Q: The target is a DUF4189 domain-containing protein from Lysobacter.

Target sequence: MKHLSKRSALAPLLLAAALFAPAASAEPHTNFVYGSGAWADETTATVIAINQAITVCQQSGGSVLFGYTVVARQFIHPNWGITVAIRCQYP

Starting nanobody, numbered sequentially along its chain: QLQLVESGGGLVQAGGSMRLSCAASRNIRFYLVGWHRQAPGKQRELVAKILFEMTKYADSVKGRFTISRDNTKNTVYLQMNSLKVEDTAVYYCAAETILSDDKYWGQGTQVTVSS

Computed backbone of the complex, before any changes:
């Protein structure tokens, strides 16, 4: 599933991705890309984070896969700060 | 208060194409929008969904169907190519926000694929 998990995706996925990345990208592969957002409303902060992650993926030449994971979430008055990971697929 | 109206269904020959539209009564830019279908005697199933530019498809329609949207028209589309008889169903549009339990459904539009 392109998962909507807040907490559990971070550590194991980073380790696994490092083991399988080829030095030359001759085949399709997937990396995580991250985006952050800050806003008084948590939903809006999350939307901003997702849009930033999508932009990062597209500007790096990748195609976004469905789904996002909140990897950091905190309230620092007066804003929510949200960081998400999305999967970005490269040719 | 979000209203969804599907259109574009009808009768089409196998191998043909059809585009469904889901017109929303208000801005749906931040909604997760999906197309679902229900064939006679079967449970309703997800066909495709879109959140921003992120899309996902049921395995049975990958490569044949494309979901897209036009935020200026508050409309989500389902382009259906290479249609098969087993694609015959009532197609429903559904929308929900990413942090809410509220889900809104349209009335459905019939797609009938004849051999």
């Amino acid at each position: 599933m392109k998962h909507l998990s807040k907490r559990s995706a971070l550590a194991p996925l980073l380790l696994a991705a490092a083991l399988f990345a080829p030095a030359a990208s001759a085949e399709p592969h997937t990396n995580f890309v991250y985006g952050s957002g800050a806003w008084a409303d948590e939903t809006t902060a999350t939307v901003i984070a997702i849009n930033q992650a999508i932009t990062v993926c597209q500007q790096s030449g990748g195609s976004v896969l469905f789904g996002y994971t909140v990897v950091a979430r905190q309230f620092i008055h007066p804003n929510w700060g949200i960081t998400v990971a999305i999967r970005c697929q490269y040719p | 208060q979000l209203q969804l109206v599907e259109s574009g269904g009808g009768l089409v020959q196998a191998g043909g194409s059809m585009r469904l539209s889901c017109a929303a009564s208000r801005n749906i830019r931040f909604y997760l929008v999906g197309w679902h279908r229900q064939a006679p005697g079967k449970q309703r199933e997800l066909v495709a969904k879109i959140l921003f530019e992120m899309t996902k498809y049921a395995d049975s329609v990958k490569g044949r169907f494309t979901i897209s949207r036009d935020n200026t028209k508050n409309t989500v589309y389902l382009q259906m190519n290479s249609l098969k008889v087993e694609d015959t169903a009532v197609y429903y549009c559904a929308a929900e926000t990413i942090l809410s339990d509220d889900k809104y459904w349209g009335q459905g539009t019939q797609v009938t694929v004849s051999s």

A: All structures and binding effects here are predicted rather than measured, and may be mistaken.

Q: How would you characterise the impact of Lys49Tyr, in the binder's CDR2 loop, on the bound state?

A: The bound state is predicted to be destabilised, so the starting design remains the baseline. Lys49 rests against the target's Phe66, a ring that lysine's long, flexible chain may fit better than a rigid tyrosine. The candidate has no reliable pose to confirm this.

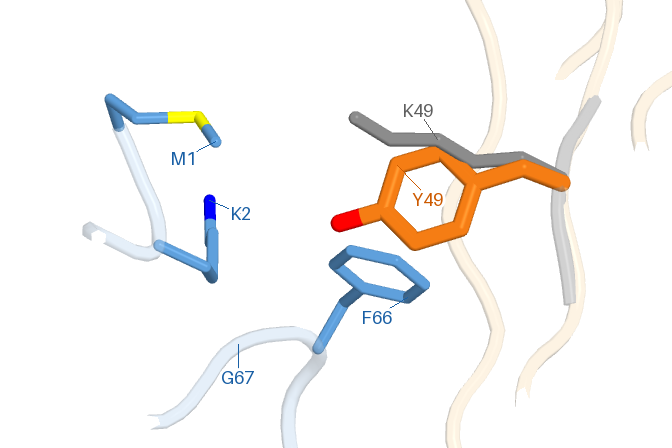
Lys49Tyr overlaid on the baseline pose, with the old side chain gray, the new one orange and target residues, including Phe66 and Gly67, blue. In every panel, a dashed line is a polar contact in that particular model; the text follows the consensus of the predictions, so the two can differ.

Q: How does Lys49Ile compare with the baseline in affinity?

A: It is predicted to fall far short. Isoleucine is hydrophobic but shorter and branched, so it may not reach the target's Phe66 as lysine does. Its actual placement is uncertain.

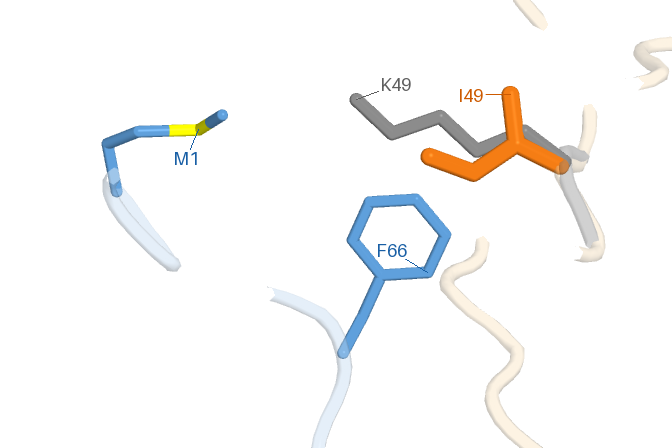
Lys49Ile overlaid on the baseline pose, near target Met1 and Phe66.

Q: Do Lys56Leu and Leu99Tyr together weaken or strengthen the association?

A: They are expected to weaken it greatly. In the baseline, Lys56 in CDR2 lies against target Phe66, and Leu99 in CDR3 meets the target's helical Glu42 and Thr43. The candidate cannot be placed with confidence, and either mutation could be responsible.

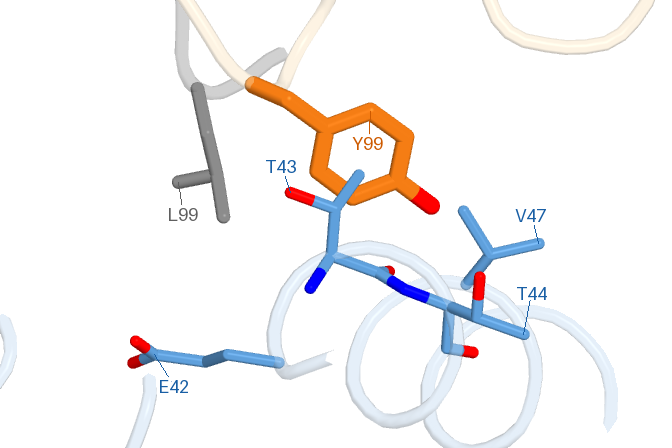
Leu99Tyr overlaid on the baseline pose, with target Glu42, Thr43, Thr44 and Val47.

Q: What does Phe52Val, in CDR2, do to the bound state?

A: The modelled complex is greatly stabilised, and this candidate becomes the baseline. Phenylalanine spreads across Val47, Ile50, Asn51 and Ile54 on the target's helix, whereas valine touches only Ile50 and Ile54. A compact hydrophobic group probably nestles against those isoleucines more comfortably than a large ring.

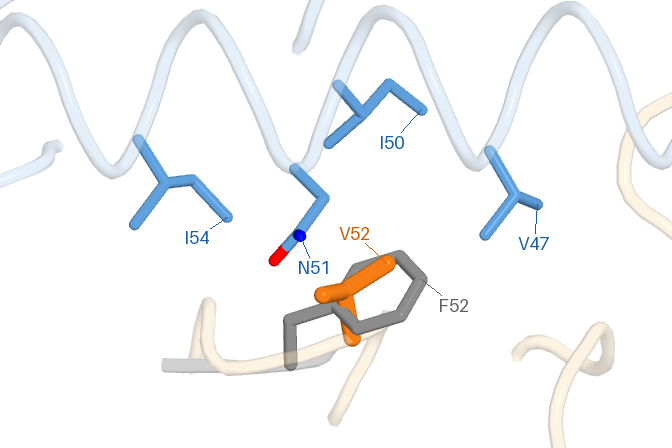
Phe52Val beside target Val47, Ile50, Asn51 and Ile54.

Q: How does a candidate with Lys49Gly and Met54Ile measure up?

A: Its predicted affinity is far below the baseline's. Glycine removes the side chain that meets target Phe66, while isoleucine replaces a CDR2 methionine spanning target Ile54, Val64, Phe66 and Gly67. Both could cost packing, but no dependable pose emerges.

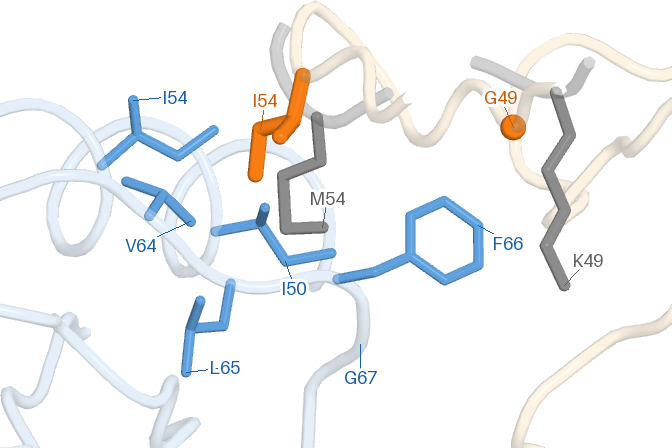
Met54Ile and Lys49Gly, with target Ile50, Ile54 and Val64 through Gly67.

Q: Is the association weaker or stronger with Leu32Asp and Thr55Ser?

A: Much weaker, by prediction. Leu32 in CDR1 sits against target Phe66, which aspartate only grazes. Position 55 in CDR2 hardly reaches that ring as either threonine or serine. Trading hydrophobic contact for a negative charge is a plausible cause, though the mutations are not separated.

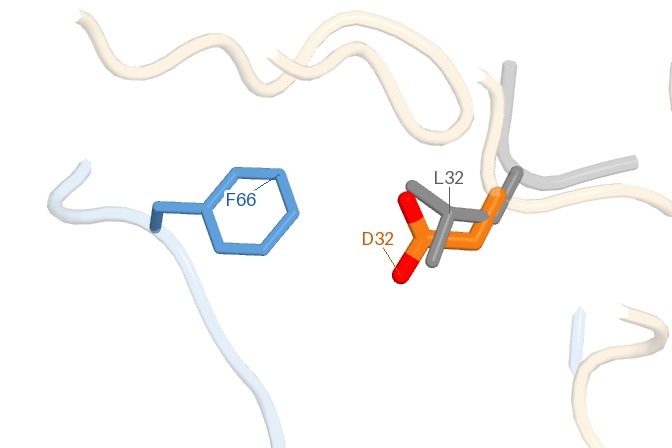
Leu32Asp beside target Phe66.

Q: How do Phe30Ile and Leu51Tyr affect the bound state?

A: It is computed to be strongly destabilised. In the baseline, Phe30 in CDR1 contacts target Thr44 and Val47, and Leu51 in CDR2 lies against target Phe66 and Tyr68. Tyrosine might crowd those loop aromatics, but there is no trustworthy pose, and Phe30Ile may contribute too.

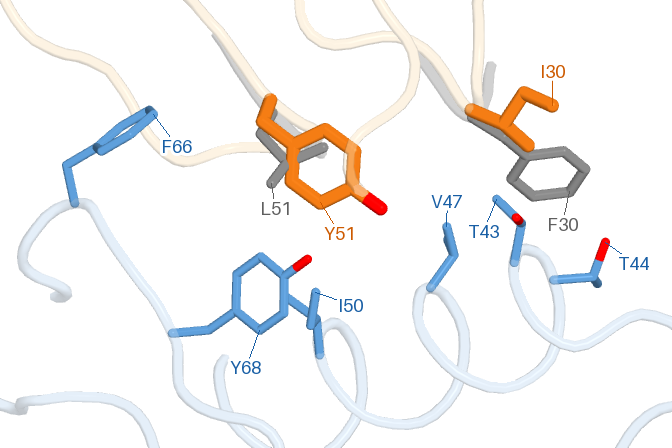
Leu51Tyr and Phe30Ile, with target residues including Thr44, Val47, Phe66 and Tyr68.

Q: How does Phe30Thr with Leu32Ile compare with the baseline?

A: It outperforms it in predicted affinity, and both CDR1 mutations carry forward. Thr30 keeps target Val47 and exchanges Thr44 for Thr43, while Ile32 only brushes target Phe66, where leucine sat firmly. The binder's Glu53 also gains a hydrogen bond to target Gln58. A small, partly polar residue may suit this threonine-rich stretch of helix, but neither mutation can take sole credit.

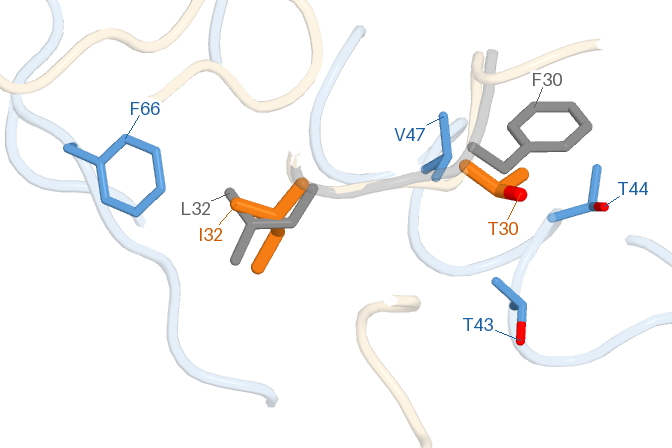
Phe30Thr and Leu32Ile, with target Thr43, Thr44, Val47 and Phe66.

Q: Do Leu51Ser and Leu99Val loosen or tighten the association?

A: They are predicted to loosen it greatly. Leu51 covers target Phe66 and Tyr68, and Leu99 reaches target Glu42 and Thr43. Shortening both may strip nonpolar contact from loop and helix at once, although the resulting arrangement is unresolved.

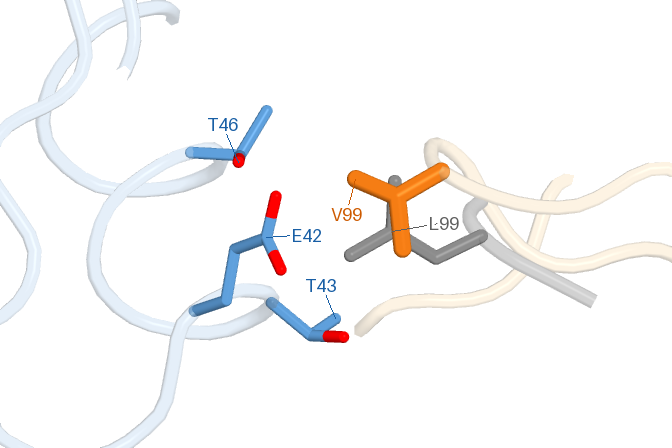
Leu99Val near target Glu42, Thr43 and Thr46.

Q: What is the impact of Val52Ile on the bound state?

A: Its predicted stability is about the same, so Val52 stays. Isoleucine keeps target Ile50 and Ile54 and adds Val47 and Asn51, while binder Glu53 gains contact with target Ile54. The position seems to tolerate a slightly larger aliphatic group, but the added contacts bring no evident benefit.

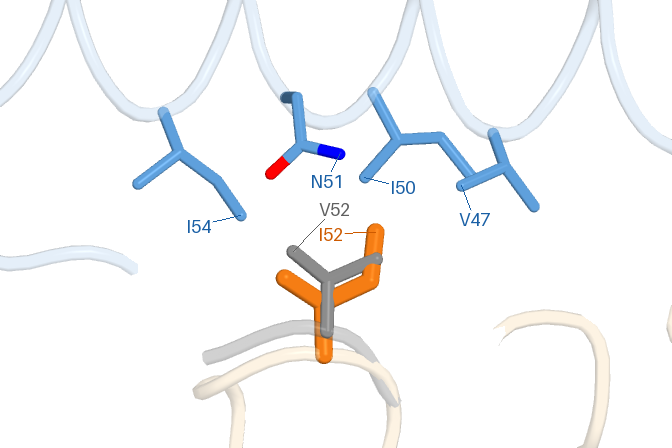
Val52Ile beside target Val47, Ile50, Asn51 and Ile54.

Q: Where does Met54Leu stand against the baseline in affinity?

A: Far below it, as computed. Methionine now reaches target Ile50 and Ile54 on the helix, Val64 on a strand, and Phe66 and Gly67 in the loop. Leucine keeps all but Gly67. That modest loss hardly explains so large an effect, which suggests that methionine's slender, flexible shape matters in this hydrophobic site.

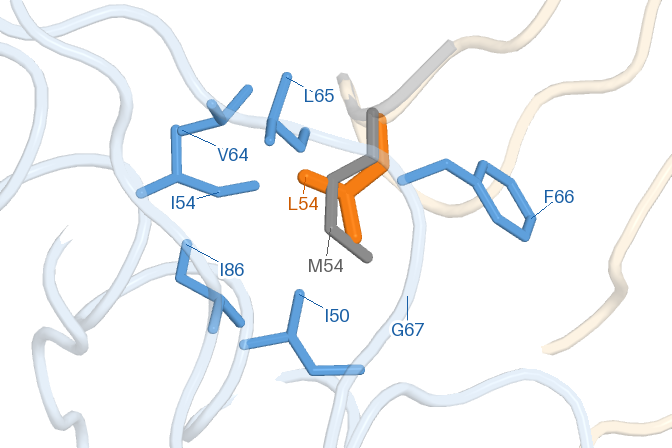
Met54Leu among target residues including Ile50, Ile54, Val64, Phe66 and Gly67.

Q: Does Thr30Asn with Met54Ile weaken or strengthen the association?

A: It weakens the modelled association greatly. Asn30 retains target Thr43 and Val47 and adds a hydrogen bond to Thr44. The new isoleucine keeps target Ile54, Val64 and Phe66 but loses Ile50 and Gly67. Given Met54Leu, losing methionine is a reasonable suspect, though this pair does not isolate it.

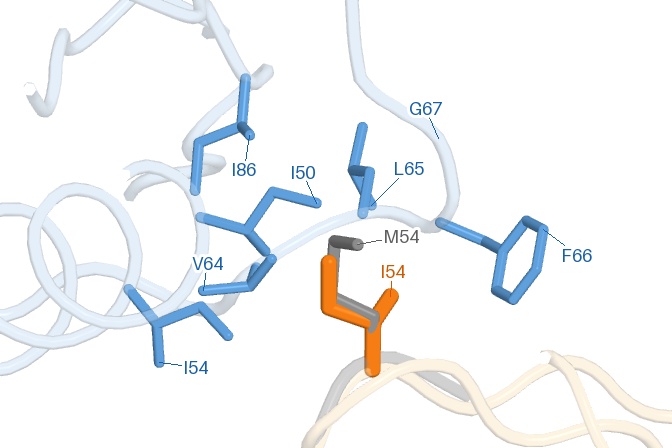
Met54Ile among target residues including Ile50, Ile54, Val64, Phe66 and Gly67.

Q: How does the bound state respond to Lys49Ile and Lys56Val?

A: It is predicted to be severely destabilised. Both lysines lie against target Phe66, and short, branched replacements may be unable to cover that ring. No reliable pose shows what they do instead.

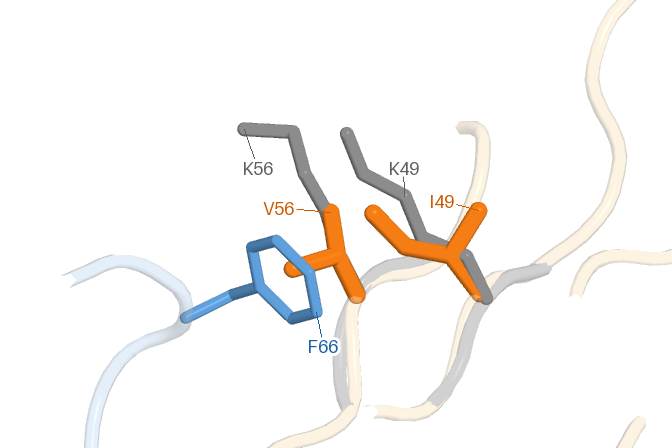
Lys56Val and Lys49Ile overlaid on the baseline pose, beside target Phe66.

Q: How does Val52Phe compare with the baseline?

A: Its expected affinity falls short. Restoring the ring adds target Val47 and Asn51 to valine's contacts with Ile50 and Ile54. Meanwhile binder Thr30 loses target Thr43, and binder Met54 trades target Gly67 for Leu65. The extra bulk seems to shift other parts of the interface.

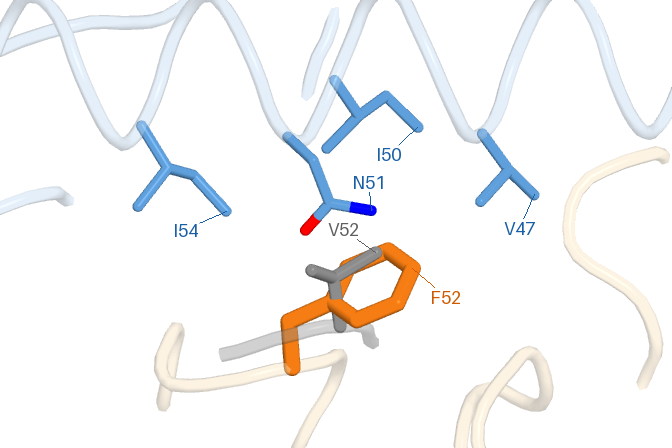
Val52Phe beside target Val47, Ile50, Asn51 and Ile54.

Q: Is the association weakened or strengthened by Val52Tyr and Leu99Phe?

A: Greatly weakened, in the prediction. Val52 meets target Ile50 and Ile54, and Leu99 meets target Glu42 and Thr43. Rings may be too bulky against this helix, as Val52Phe suggests for position 52, but this candidate's placement is uncertain.

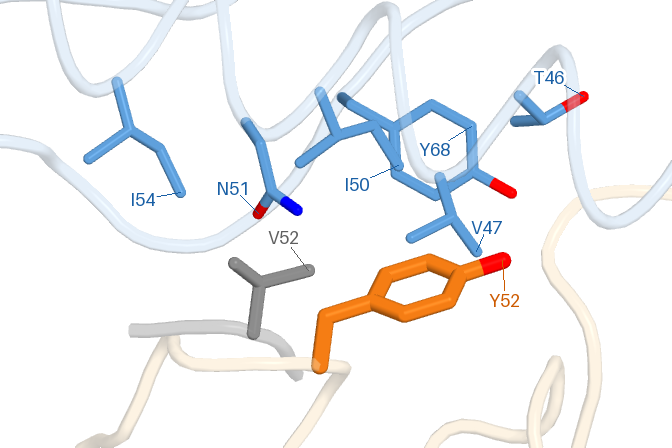
Val52Tyr with target residues including Val47, Ile50, Asn51 and Ile54.

Q: How would you characterise the bound state with Arg29Tyr and Lys49Met?

A: As strongly destabilised in the model. Arg29 in CDR1 only skims target Val47, while Lys49 leans on target Phe66. Methionine is also long and flexible, so lysine's charge may matter as well as its shape. The second mutation and the lack of a dependable pose leave that open.

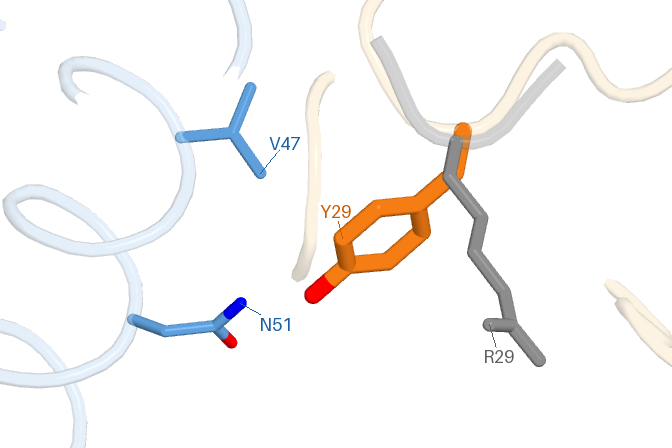
Arg29Tyr overlaid on the baseline pose, near target Val47 and Asn51.

Q: How does Thr97Lys, in CDR3, compare in affinity?

A: It is predicted to outperform the baseline and takes its place. Thr97 has no lasting contact with the target, whereas lysine reaches target Thr43, probably thanks to its longer chain. The binder's Ile32 also settles against target Phe66, so some of the benefit may be indirect.

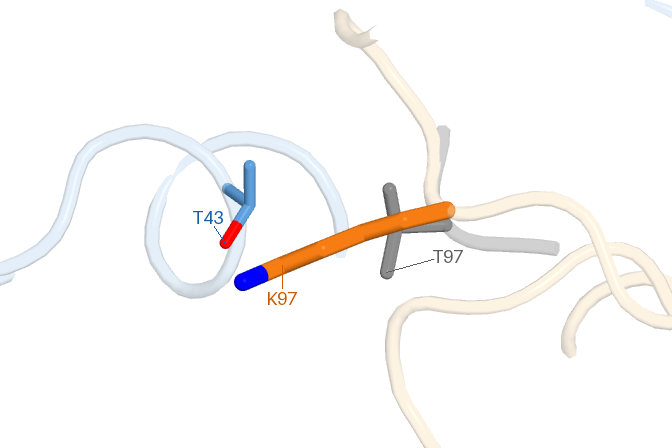
Thr97Lys beside target Thr43.

Q: Do Leu51Arg and Leu99Ile weaken or strengthen the association?

A: They are expected to weaken it greatly. Arginine brings charge and length where leucine meets target Phe66 and Tyr68, and isoleucine moves the branch point of the side chain facing target Glu42 and Thr43. Either could spoil the fit, and no clear pose emerges.

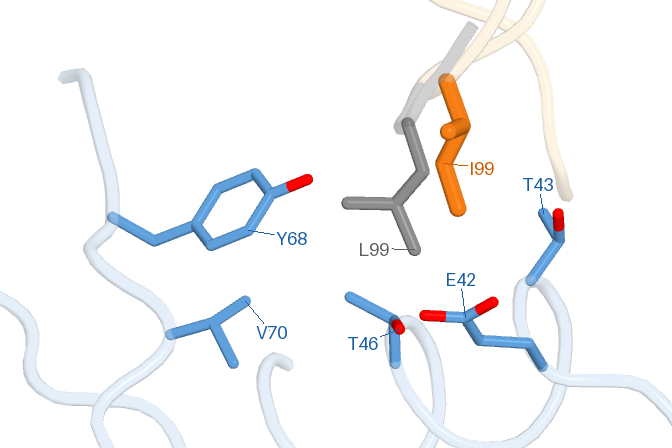
Leu99Ile with target residues including Glu42, Thr43, Thr46 and Tyr68.

Q: What does Lys49Phe do to the bound state?

A: The computed complex is greatly destabilised. A ring might seem a natural partner for target Phe66, yet this candidate, like the others replacing Lys49, cannot be reliably placed. Lysine's combination of reach, flexibility and charge may be needed, though its contact alone does not explain why.

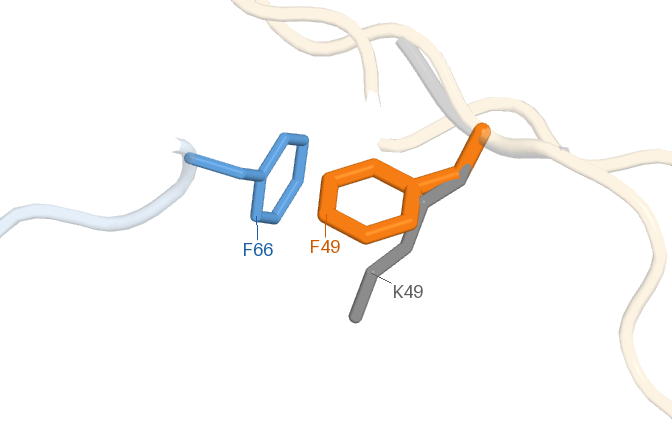
Lys49Phe overlaid on the baseline pose, beside target Phe66.

Q: Which candidate ranks highest overall?

A: The one carrying Phe30Thr, Leu32Ile, Phe52Val and Thr97Lys. It is predicted to bind far better than the starting design, with a confidently modelled interface.

Its sequence: QLQLVESGGGLVQAGGSMRLSCAASRNIRTYIVGWHRQAPGKQRELVAKILVEMTKYADSVKGRFTISRDNTKNTVYLQMNSLKVEDTAVYYCAAEKILSDDKYWGQGTQVTVSS

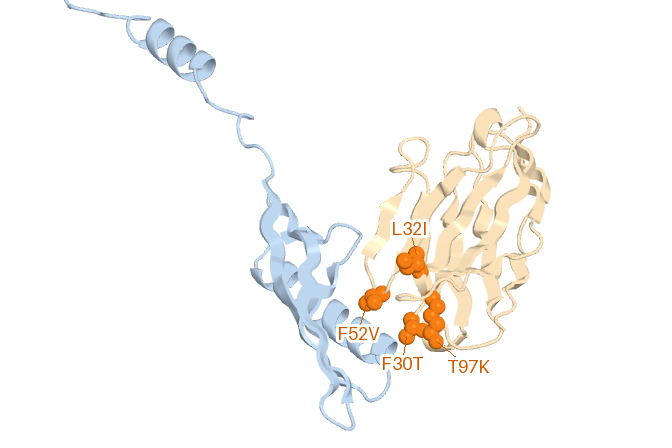
The whole final complex, with the target pale blue, the binder pale orange and side chains that differ from the start as orange spheres.

Q: What does this target want from a binder?

A: Around the target's Phe66, the predictions favour cover from the binder's Ile32, Lys49, Leu51, Met54 and Lys56. Single mutations make the clearest case for lysine at 49 and for methionine at 54, which bridges the target's helix, strand and loop. Support for aliphatic residues at 32 and 51 and lysine at 56 comes only from paired mutations.

Along the helix, they favour valine or isoleucine at binder position 52, against target Ile50 and Ile54, and a long lysine at 97, reaching target Thr43. The binder's small Thr30 and aliphatic Ile98 and Leu99 also gather around that threonine, while its Glu53 hydrogen-bonds to target Gln58.

They disfavour replacing the binder's Lys49, branching at 54 and aromatic bulk at 52. Less certainly, they disfavour charge at 32, polar residues at 51 and replacing Leu99. On this surface, a well-fitting side chain appears to matter more than one that touches more residues.